Notebook: a nanobody against a BON domain-containing protein

Target, BON domain-containing protein: MSEINVSAEDGYEPGLYEIRLKGHLDTRWADQFEGMSFTHESDGTTLLSGLVADQAALHGMLRKVRDLVLPLVSVIQVDRKQVED
Starting nanobody: QVQLVESGGGVVQAGGSLRLSCAASGSLENVVIYAWYRQAPGNVRRLVAAISADGEYANYEDSVRGRFTISRDNAENTVSLQMNSLKPEDTAIYYCNVIKRDPITGGYYDSWGQGTQVTVSS

The predicted pose of the binder on its target:
């Protein structure tokens, strides 16, 4: 009995991702990152934040990050809180 | 606190168009993402489109790419979803979503609208 529990929400849950790069990203490259917001941080990093619809979109985005000149510092999926509470 | 009110839903024949709007009010500083989700009967709510807060970078679910356009009007504090070439499978409740980032703590916070019905008949 190797029953796999299947959730209807598996594989469709969009994730909020935060990607940090060392340096300030040239705006010419920013348009390759669909749906990401950019913040130039005072510590000299660039923070990209965005919703990623599925695993294929995530892998596509990571490929684009790989092609950047700026070193990748981190990629994390972040939790979201409901503000009402 | 962010408040979101969707409008523009309705009934339309297949092949038609609708434009959804989401009016955002309240504390809109530090918004990072505006998004539209939809929920068809009997299904989970799914991302349709997202746009960066500055309105320049958009992402779409594959089934709507080329047919739907998300856009942001900074002057009106609205985010819109232009829906063209509508199909019966686009029938759903459409929800507006806003994500903010607290620049001090780095935490991210959701706000949601109540939804607007879109029904596409053949």
């Amino acid at each position: 009995m190797s029953e796999i529990n299947v959730s209807a929400e598996d594989g469709y849950e969009p994730g909020l991702y935060e990607i940090r790069l060392k340096g300030h990203l040239d705006t010419r490259w920013a348009d390759q990152f669909e749906g990401m917001s950019f913040t130039h941080e005072s510590d000299g990093t660039t923070l990209l934040s965005g919703l990623v619809a599925d695993q294929a979109a995530l892998h596509g985005m990571l490929r684009k990050v790989r092609d950047l000149v700026l070193p990748l510092v981190s990629v994390i999926q972040v939790d979201r809180k409901q503000v009402e509470d | 606190q962010v408040q979101l009110v969707e409008s523009g839903g309705g009934v339309v024949q297949a092949g038609g168009s609708l434009r959804l709007s989401c009016a955002a009010s309240g504390s809109l500083e530090n918004v990072v993402i505006y998004a539209w989700y939809r929920q068809a009967p009997g299904n989970v709510r799914r991302l349709v489109a997202a746009i960066s807060a500055d309105g320049e970078y958009a992402n779409y679910e594959d089934s709507v790419r080329g047919r739907f356009t998300i856009s942001r009007d900074n002057a009106e504090n609205t985010v819109s979803l232009q829906m063209n070439s509508l199909k019966p499978e686009d029938t759903a409740i459409y929800y507006c979503n806003v994500i903010k980032r607290d620049p001090i703590t780095g935490g991210y916070y959701d706000s949601w609208g109540q939804g607007t019905q879109v029904t596409v008949s053949s």

The site on the target mixes several kinds of surface. Strand residues L16, G50 and L51 and loop residues V78 and V83 are mostly greasy. Acids sit at E18, D31, E34 and E41, bases at R20, R80 and K81, and the loop from F33 to M36 leads into strand residues S37 and F38. The nanobody reaches this surface with its three binding loops, CDR1, CDR2 and CDR3, and a little framework. Numbering is sequential along each chain, not an antibody scheme. Every structure and every binding effect described here is computed; none is measured. Each variant is compared with the parent, the best design so far.

The first variant is D110E, a swap late in CDR3. D110 packs against target R80, forms a salt bridge with it, and shares backbone hydrogen bonds with K81 and V83. For D110E, the model expects binding to rise plainly, so it becomes the parent. E110 keeps the packing and the salt bridge to R80 and the backbone bond to K81, but not the one to V83. The longer acid may suit R80 better, though the contacts alone don't show why it gains.

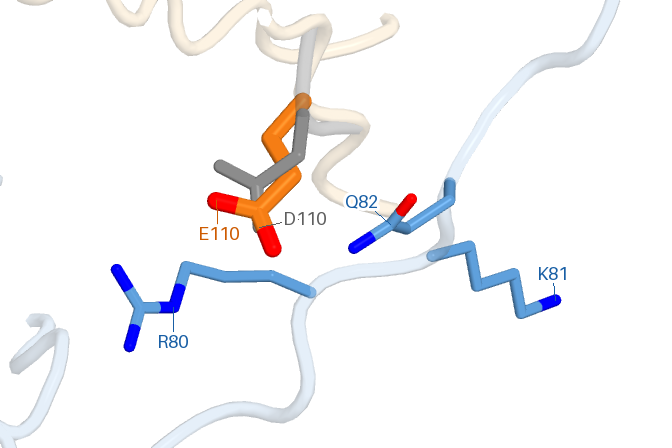
D110E in close-up, old side chain gray, new one orange, with target residues R80, K81 and Q82 in blue. Each close-up shows one of several predicted models, with close polar atoms joined by dashes; only those that persist from model to model count as bonds in the text.

Next comes V32T + N59F + E110Y, one swap in each binding loop. V32 in CDR1 makes a backbone hydrogen bond to target S37, N59 in CDR2 packs on E34 and G35, and E110 holds R80 by charge and K81 by backbone. Think of V32T + N59F + E110Y as a large predicted downgrade to binding; the parent stays. The model finds no dependable placement for the changed residues, so no new contacts can be read. Tyrosine at 110 has no negative charge to offer R80, a likely part of the loss, but the three swaps can't be separated.

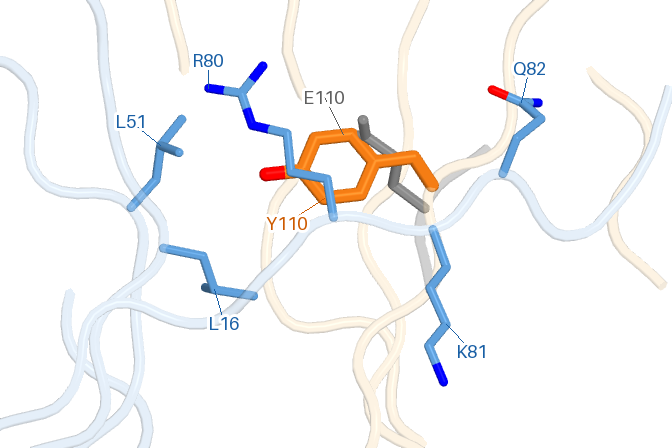
E110Y in close-up, with target residues L16, L51, R80, K81 and Q82.

The following variant is A50L + Y108Q. A50, in CDR2, only grazes target L51. Y108, in CDR3, does far more: it packs on L16, E18, S49 and V78, hydrogen-bonds to E18 and S49, and pairs backbone to backbone with K81. On the matter of A50L + Y108Q, predicted binding suffers badly, and the parent stays. The predicted interface is too uncertain to give new contacts. Glutamine is polar but lacks an aromatic ring to pack on L16 and V78, which probably hurts; what A50L adds to the loss is unknown.

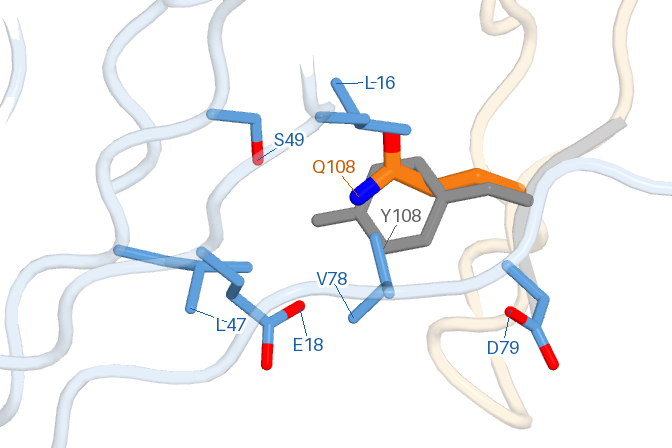
Y108Q laid onto the earlier design's pose, with target residues L16, E18, L47, S49, V78 and D79.

Now A58F + I99F, which places two phenylalanines. A58 in CDR2 lightly brushes target E34 and G35, while I99 in CDR3 packs on L16, L51 and R80. In the A58F + I99F variant, the binder's predicted hold on the target is much weaker, and the parent stays. Neither phenylalanine settles into a trustworthy position. Both are bulkier than what they replace, so crowding is a reasonable suspicion, but the model doesn't show which one causes trouble.

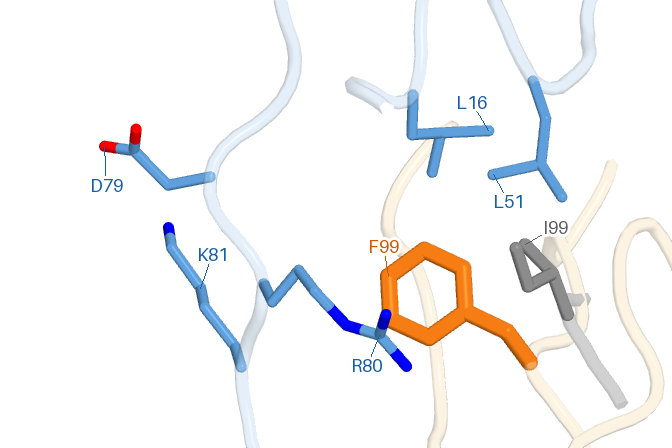
I99F in close-up, with target residues L16, L51, D79, R80 and K81.

The next variant is I33M + Y57N + Y109I. In the parent, I33 of CDR1 packs on target G50 and L51, Y57 of CDR2 on A30, D31 and F38, and Y109 of CDR3 on K81 and V83. For I33M + Y57N + Y109I, the model expects binding to fall, a plain loss, so the parent stays. M33 keeps both of its predecessor's contacts. N57 moves to E34 and G35, and its side chain hydrogen-bonds to the backbone of M36. I109 keeps V83 but drops K81. Elsewhere, V32 gains packing on S49 and R101 a salt bridge with E41, while Y108 loses its hydrogen bond to S49. The two lost tyrosine rings may matter, but the swaps share the blame.

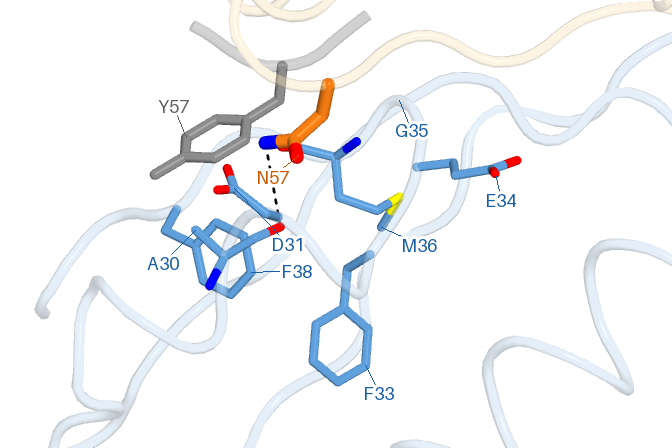
Y57N in close-up, with target residues A30, D31, F33, E34, G35, M36 and F38.

Position 57 changes again in Y57R + S111Y. Y57 packs on target A30, D31 and F38; S111, near the end of CDR3, has no steady contact. Think of Y57R + S111Y as a large predicted upgrade to binding; it becomes the parent. R57 packs on D31, E34 and F38, its side chain hydrogen-bonds to the backbone of M36, and its backbone pairs with G35. Y111 packs on V83. A53 gains a backbone hydrogen bond to S37, R101 a salt bridge with E41, and Y108 packing on R80, while Y37 and I99 let go of R80. A positive arginine beside the acids D31 and E34 is a likely help, but S111Y may contribute too.

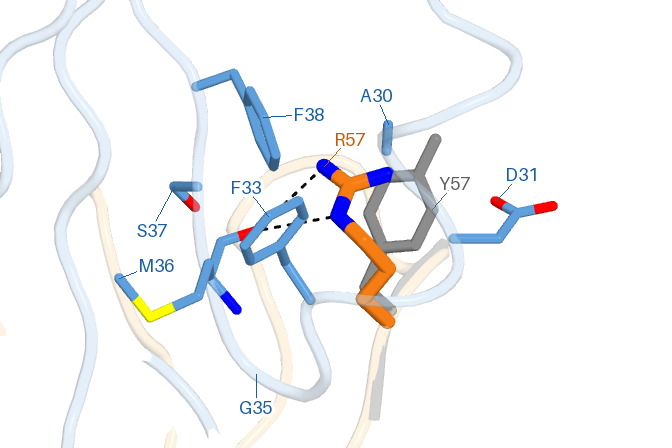
Y57R in close-up, with target residues A30, D31, F33, G35, M36, S37 and F38.

I33N is tried alone. I33 in CDR1 packs on target G50 and L51. On the matter of I33N, predicted binding suffers badly, and the parent stays. N33 still packs on L51, and its side chain hydrogen-bonds to the backbone of G35 and L51, but the contact with G50 goes. Around it, Y37 leaves P14, S52 leaves S37, and Y108 loses its hydrogen bond to S49. In this parent, the new polar bonds probably don't repay the lost packing.

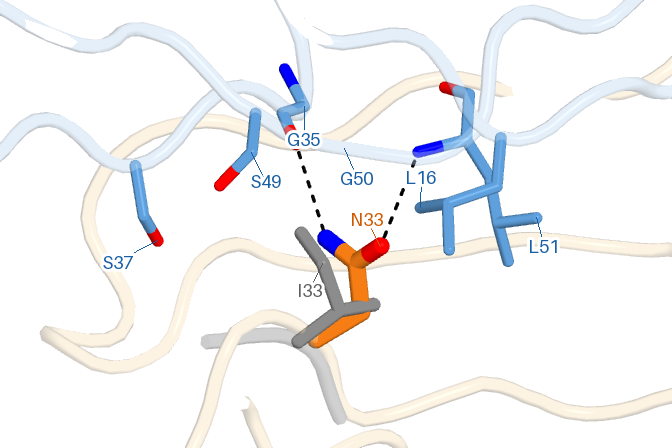
I33N in close-up, with target residues L16, G35, S37, S49, G50 and L51.

N59L is also tried alone. In the parent, N59 of CDR2 packs on target E34, and its side chain hydrogen-bonds to the backbone of L51. In the N59L variant, the binder's predicted hold on the target is about unchanged, so the parent stays. L59 packs on both E34 and L51. Greasy contact with L51 seems to make up for the lost hydrogen bond.

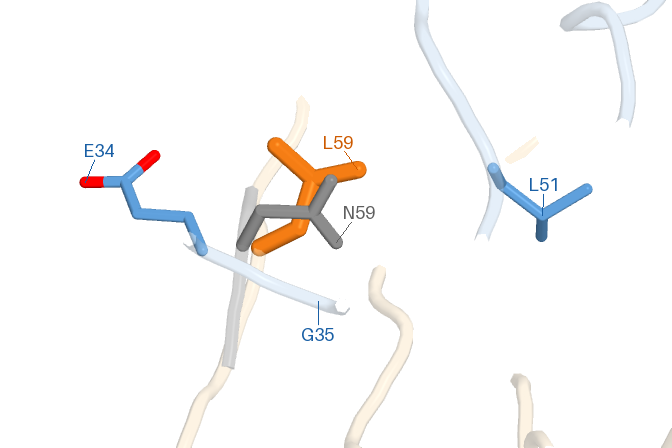
N59L in close-up, with target residues E34, G35 and L51.

Three leucines go in together as I33L + Y108L + Y109L. I33 packs on target G50 and L51, and Y109 on K81 and V83. Y108 packs on L16, E18, S49, V78 and R80, hydrogen-bonds to E18 and S49, and pairs by backbone with K81. For I33L + Y108L + Y109L, the model expects binding to fall steeply; the parent stays. No reliable arrangement of the three leucines emerges. Leucine can pack, but it has neither an aromatic ring nor a hydroxyl for the polar contacts, so losing two tyrosines likely costs much. The share of each swap is unknown.

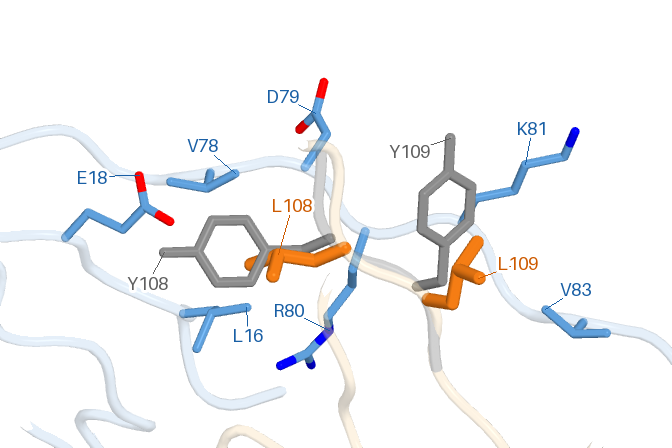
Y108L and Y109L in close-up, with target residues L16, E18, V78, D79, R80, K81 and V83.

Next is S52R + Y109D + E110T. S52 in CDR2 packs on target S37 and Y109 on K81 and V83. E110 packs on R80 and Q82, forms a salt bridge with R80, and pairs by backbone with K81 and V83. Think of S52R + Y109D + E110T as a large predicted downgrade to binding; the parent stays. The swapped residues have no clear resting place in the model. Threonine carries no charge, so it can't replace the salt bridge to R80, which likely contributes; the effects of the other two are not isolated.

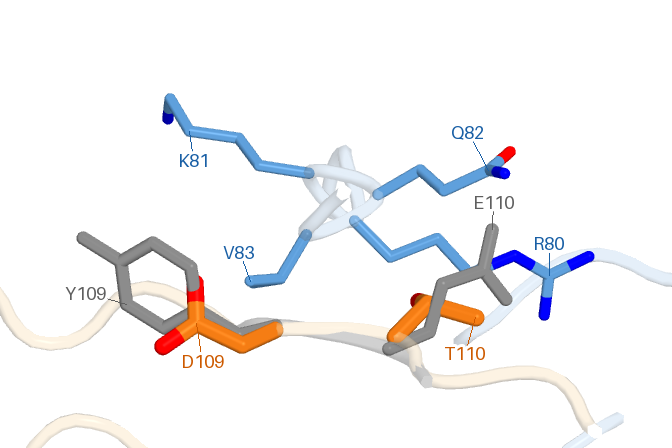
E110T and Y109D laid onto the earlier design's pose, with target residues R80, K81, Q82 and V83.

I33N and N59L return, now together with a CDR3 swap, as I33N + N59L + G106K. I33 packs on target G50 and L51. N59 packs on E34 and hydrogen-bonds through its side chain to the backbone of L51. G106 has no steady contact. On the matter of I33N + N59L + G106K, predicted binding improves plainly, and this becomes the parent. N33 packs on L51 and hydrogen-bonds to the backbone of G35 and L51, L59 packs on E34 and L51, and K106 still touches nothing steadily. Y37 loses P14, L47 loses L51, and S52 loses S37. These contacts don't explain the gain. I33N alone is predicted to be harmful and N59L alone neutral, so the benefit comes either from G106K or from the swaps acting together.

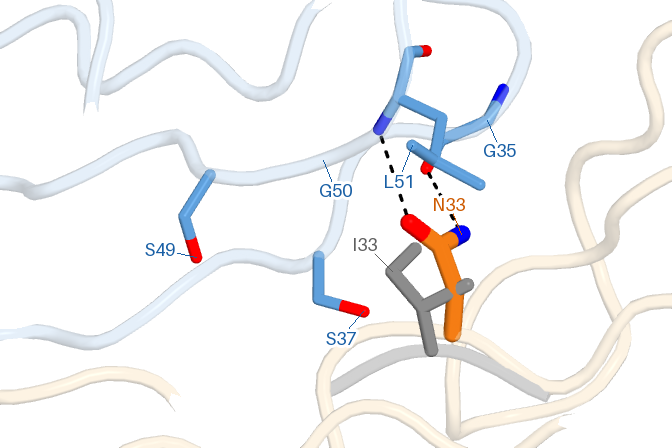
I33N in close-up, with target residues G35, S37, S49, G50 and L51.

The next variant is A53G + Y109K. A53 in CDR2 makes a backbone hydrogen bond to target S37, and Y109 packs on K81 and V83. In the A53G + Y109K variant, the binder's predicted hold on the target is about unchanged; the parent stays. G53 keeps the backbone bond. K109 leaves K81 and V83 to pack on E84 and form a salt bridge with it, and K106 gains one with E41. Y108 loses its packing on S49 and R80 and its backbone bond with K81. New pairings of opposite charge probably offset the lost contacts.

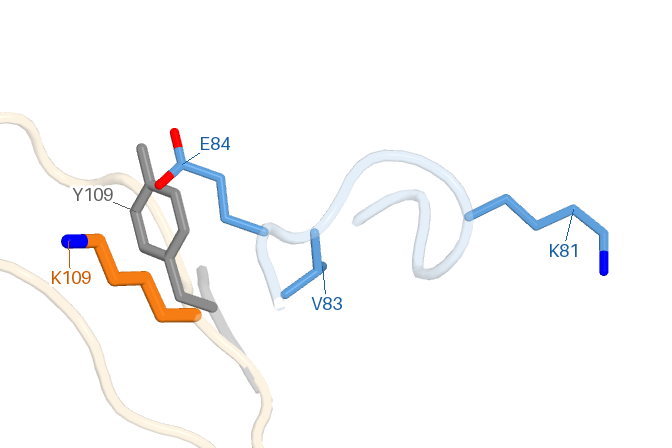
Y109K in close-up, with target residues K81, V83 and E84.

A53G + E56R + Y109K adds a third swap to that pair. As before, A53 bonds by backbone to target S37 and Y109 packs on K81 and V83; E56, in CDR2, has no steady contact. For A53G + E56R + Y109K, the model expects binding to hold about level, and the parent stays. G53 keeps its bond, R56 forms a salt bridge with D31, and K109 packs on E84. R57 also gains a salt bridge with D31, Y37 regains P14, and L59 adds G35. Against that, Y108 loses R80 and its backbone bond with K81, and E110 no longer packs on R80. Gains and losses seem to balance.

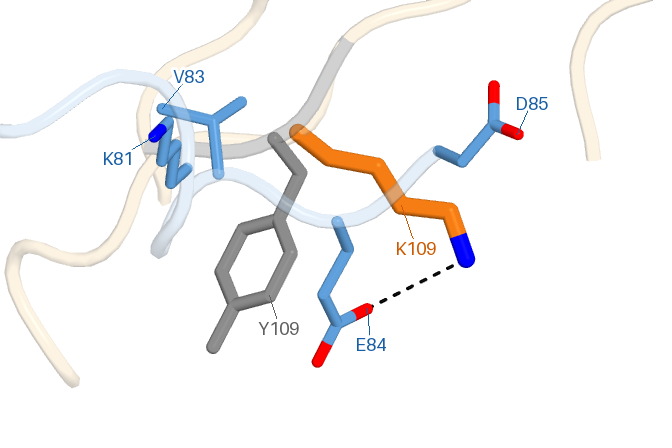
Y109K in close-up, with target residues K81, V83, E84 and D85.

A35S is a small swap in CDR1, where A35 has only a marginal contact with target L51. Think of A35S as a neutral edit for predicted binding; the parent stays. S35 has the same marginal contact, and the one loss is E110's packing on Q82. Serine is nearly as small as alanine, which fits the flat result.

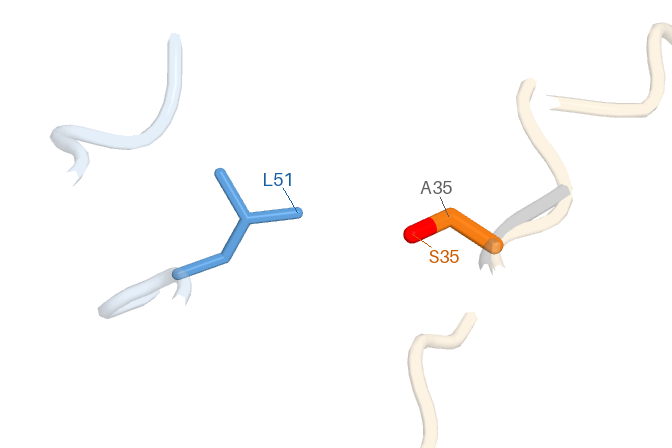
A35S in close-up, with target residue L51.

E29S + E56R follows, in CDR1 and CDR2. Neither E29 nor E56 has a steady contact with the target. On the matter of E29S + E56R, predicted binding is essentially unaffected, so the parent stays. S29 still touches nothing steadily. R56 forms a salt bridge with D31, and R57 gains one too, along with packing on F33. Since R57 already packs on D31 in the parent, a second positive charge there may add little.

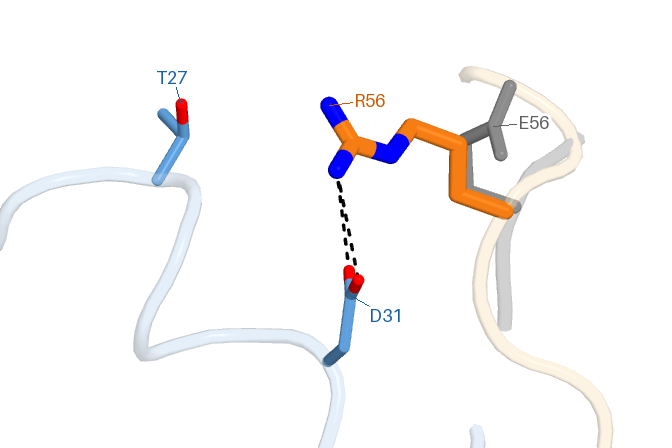
E56R in close-up, with target residues T27 and D31.

A50E + S52Y + Y108W alters two CDR2 residues and one in CDR3. A50 just touches target L51, and S52 makes light contact with G35, M36 and S37. Y108 packs on L16, E18, S49, V78 and R80, hydrogen-bonds to E18, and pairs by backbone with K81. In the A50E + S52Y + Y108W variant, the binder's predicted hold on the target is much weaker; the parent stays. The new side chains can't be placed with any assurance. Tryptophan keeps an aromatic ring but is larger than tyrosine and lacks its hydroxyl, and either could hurt, as could the two bigger CDR2 side chains.

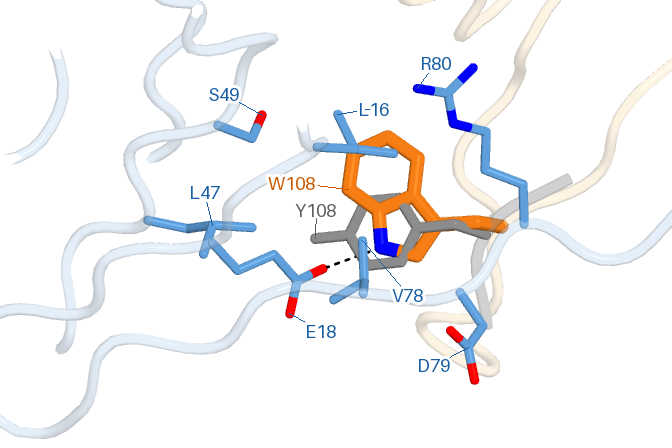
Y108W in close-up, with target residues L16, E18, L47, S49, V78, D79 and R80.

I99S + Y108S + Y109D changes three CDR3 residues. I99 packs on target L16, L51 and R80, Y109 packs on K81 and V83, and Y108 has the same broad set of contacts as before. For I99S + Y108S + Y109D, the model expects binding to fall far, and the parent stays. It gives no usable picture of the new contacts. Three small or polar side chains replace three that pack, so lost greasy and aromatic surface is the likely reason, though no single swap can be blamed.

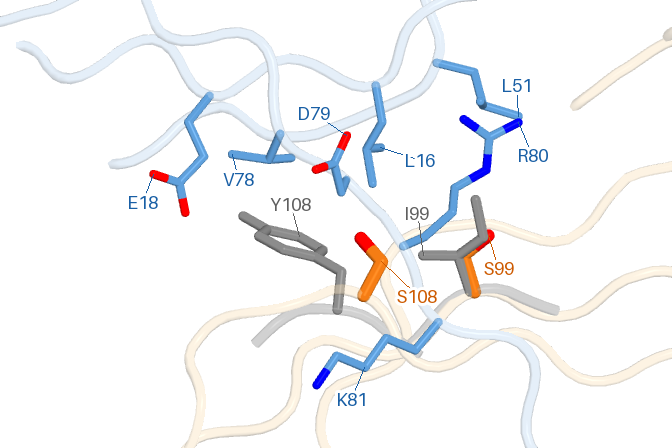
Y108S and I99S laid onto the earlier design's pose, with target residues L16, E18, L51, V78, D79, R80 and K81.

S52T + E110D puts aspartate back at position 110. S52 lightly touches target G35, M36 and S37. E110 packs on R80 and Q82, forms a salt bridge with R80, and pairs by backbone with K81 and V83. Think of S52T + E110D as a large predicted downgrade to binding; the parent stays. T52 packs on G35 and M36. D110 keeps its packing and salt bridge to R80 but loses Q82 and both backbone bonds. A53 loses its bond to S37, R57 stops packing on D31 and E34, and Y37 gains P14. The shorter acid may hold this edge less well, but S52T could equally be involved.

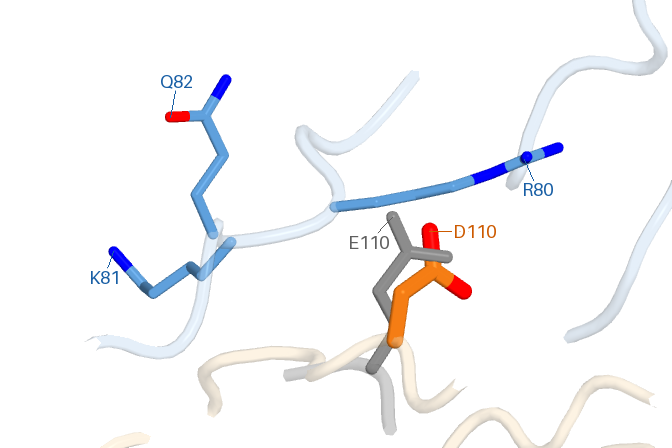
E110D in close-up, with target residues R80, K81 and Q82.

The best design overall is the I33N + N59L + G106K variant, which also carries D110E, Y57R and S111Y from earlier. Its binding is predicted to be far better than the start's.

Final nanobody: QVQLVESGGGVVQAGGSLRLSCAASGSLENVVNYAWYRQAPGNVRRLVAAISADGERALYEDSVRGRFTISRDNAENTVSLQMNSLKPEDTAIYYCNVIKRDPITKGYYEYWGQGTQVTVSS

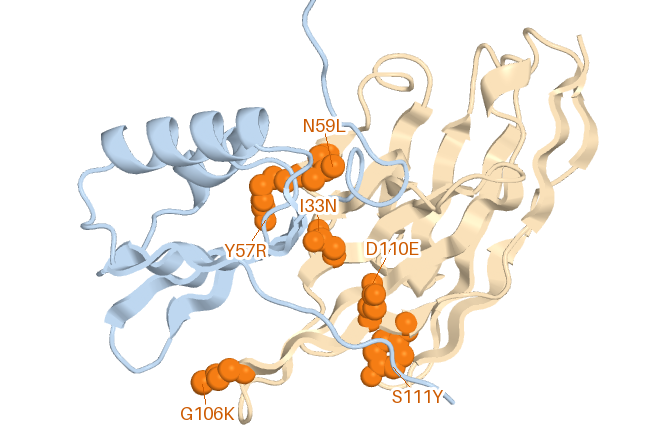
The whole final complex, target pale blue and binder pale orange, with side chains that differ from the start as orange spheres.

What this target wants, as far as the predictions go, is a CDR3 that combines aromatic, greasy and acidic side chains. Y108 is the centre of it, reaching L16, E18, S49, V78, R80 and K81. Glutamine, leucine, tryptophan and serine there all belong to variants predicted to be far worse, so the predictions favor keeping tyrosine, though none of those swaps is tested alone. I99 fills a greasy spot by L16 and L51, and neither phenylalanine nor serine does well in its place, again only in company. Position 110 wants a negative charge for R80, with glutamate favored over aspartate. Position 109 is looser: lysine, which can turn to E84, holds level, while isoleucine, leucine and aspartate appear only in losing combinations.

In CDR2, a long positive side chain at 57 suits D31, E34 and the nearby backbone, though its gain arrives together with S111Y, which adds packing on V83. Position 59 accepts leucine as readily as asparagine. Larger residues at 50, 52 and 58 occur only in variants with large predicted losses, so small ones are the safer choice. A53G, E56R, E29S and A35S bring no predicted gain.

Position 33 carries the clearest caution. Asparagine there is predicted to be harmful alone, yet it belongs to the best design alongside L59 and K106. The predictions favor judging that swap with its partners, not by itself.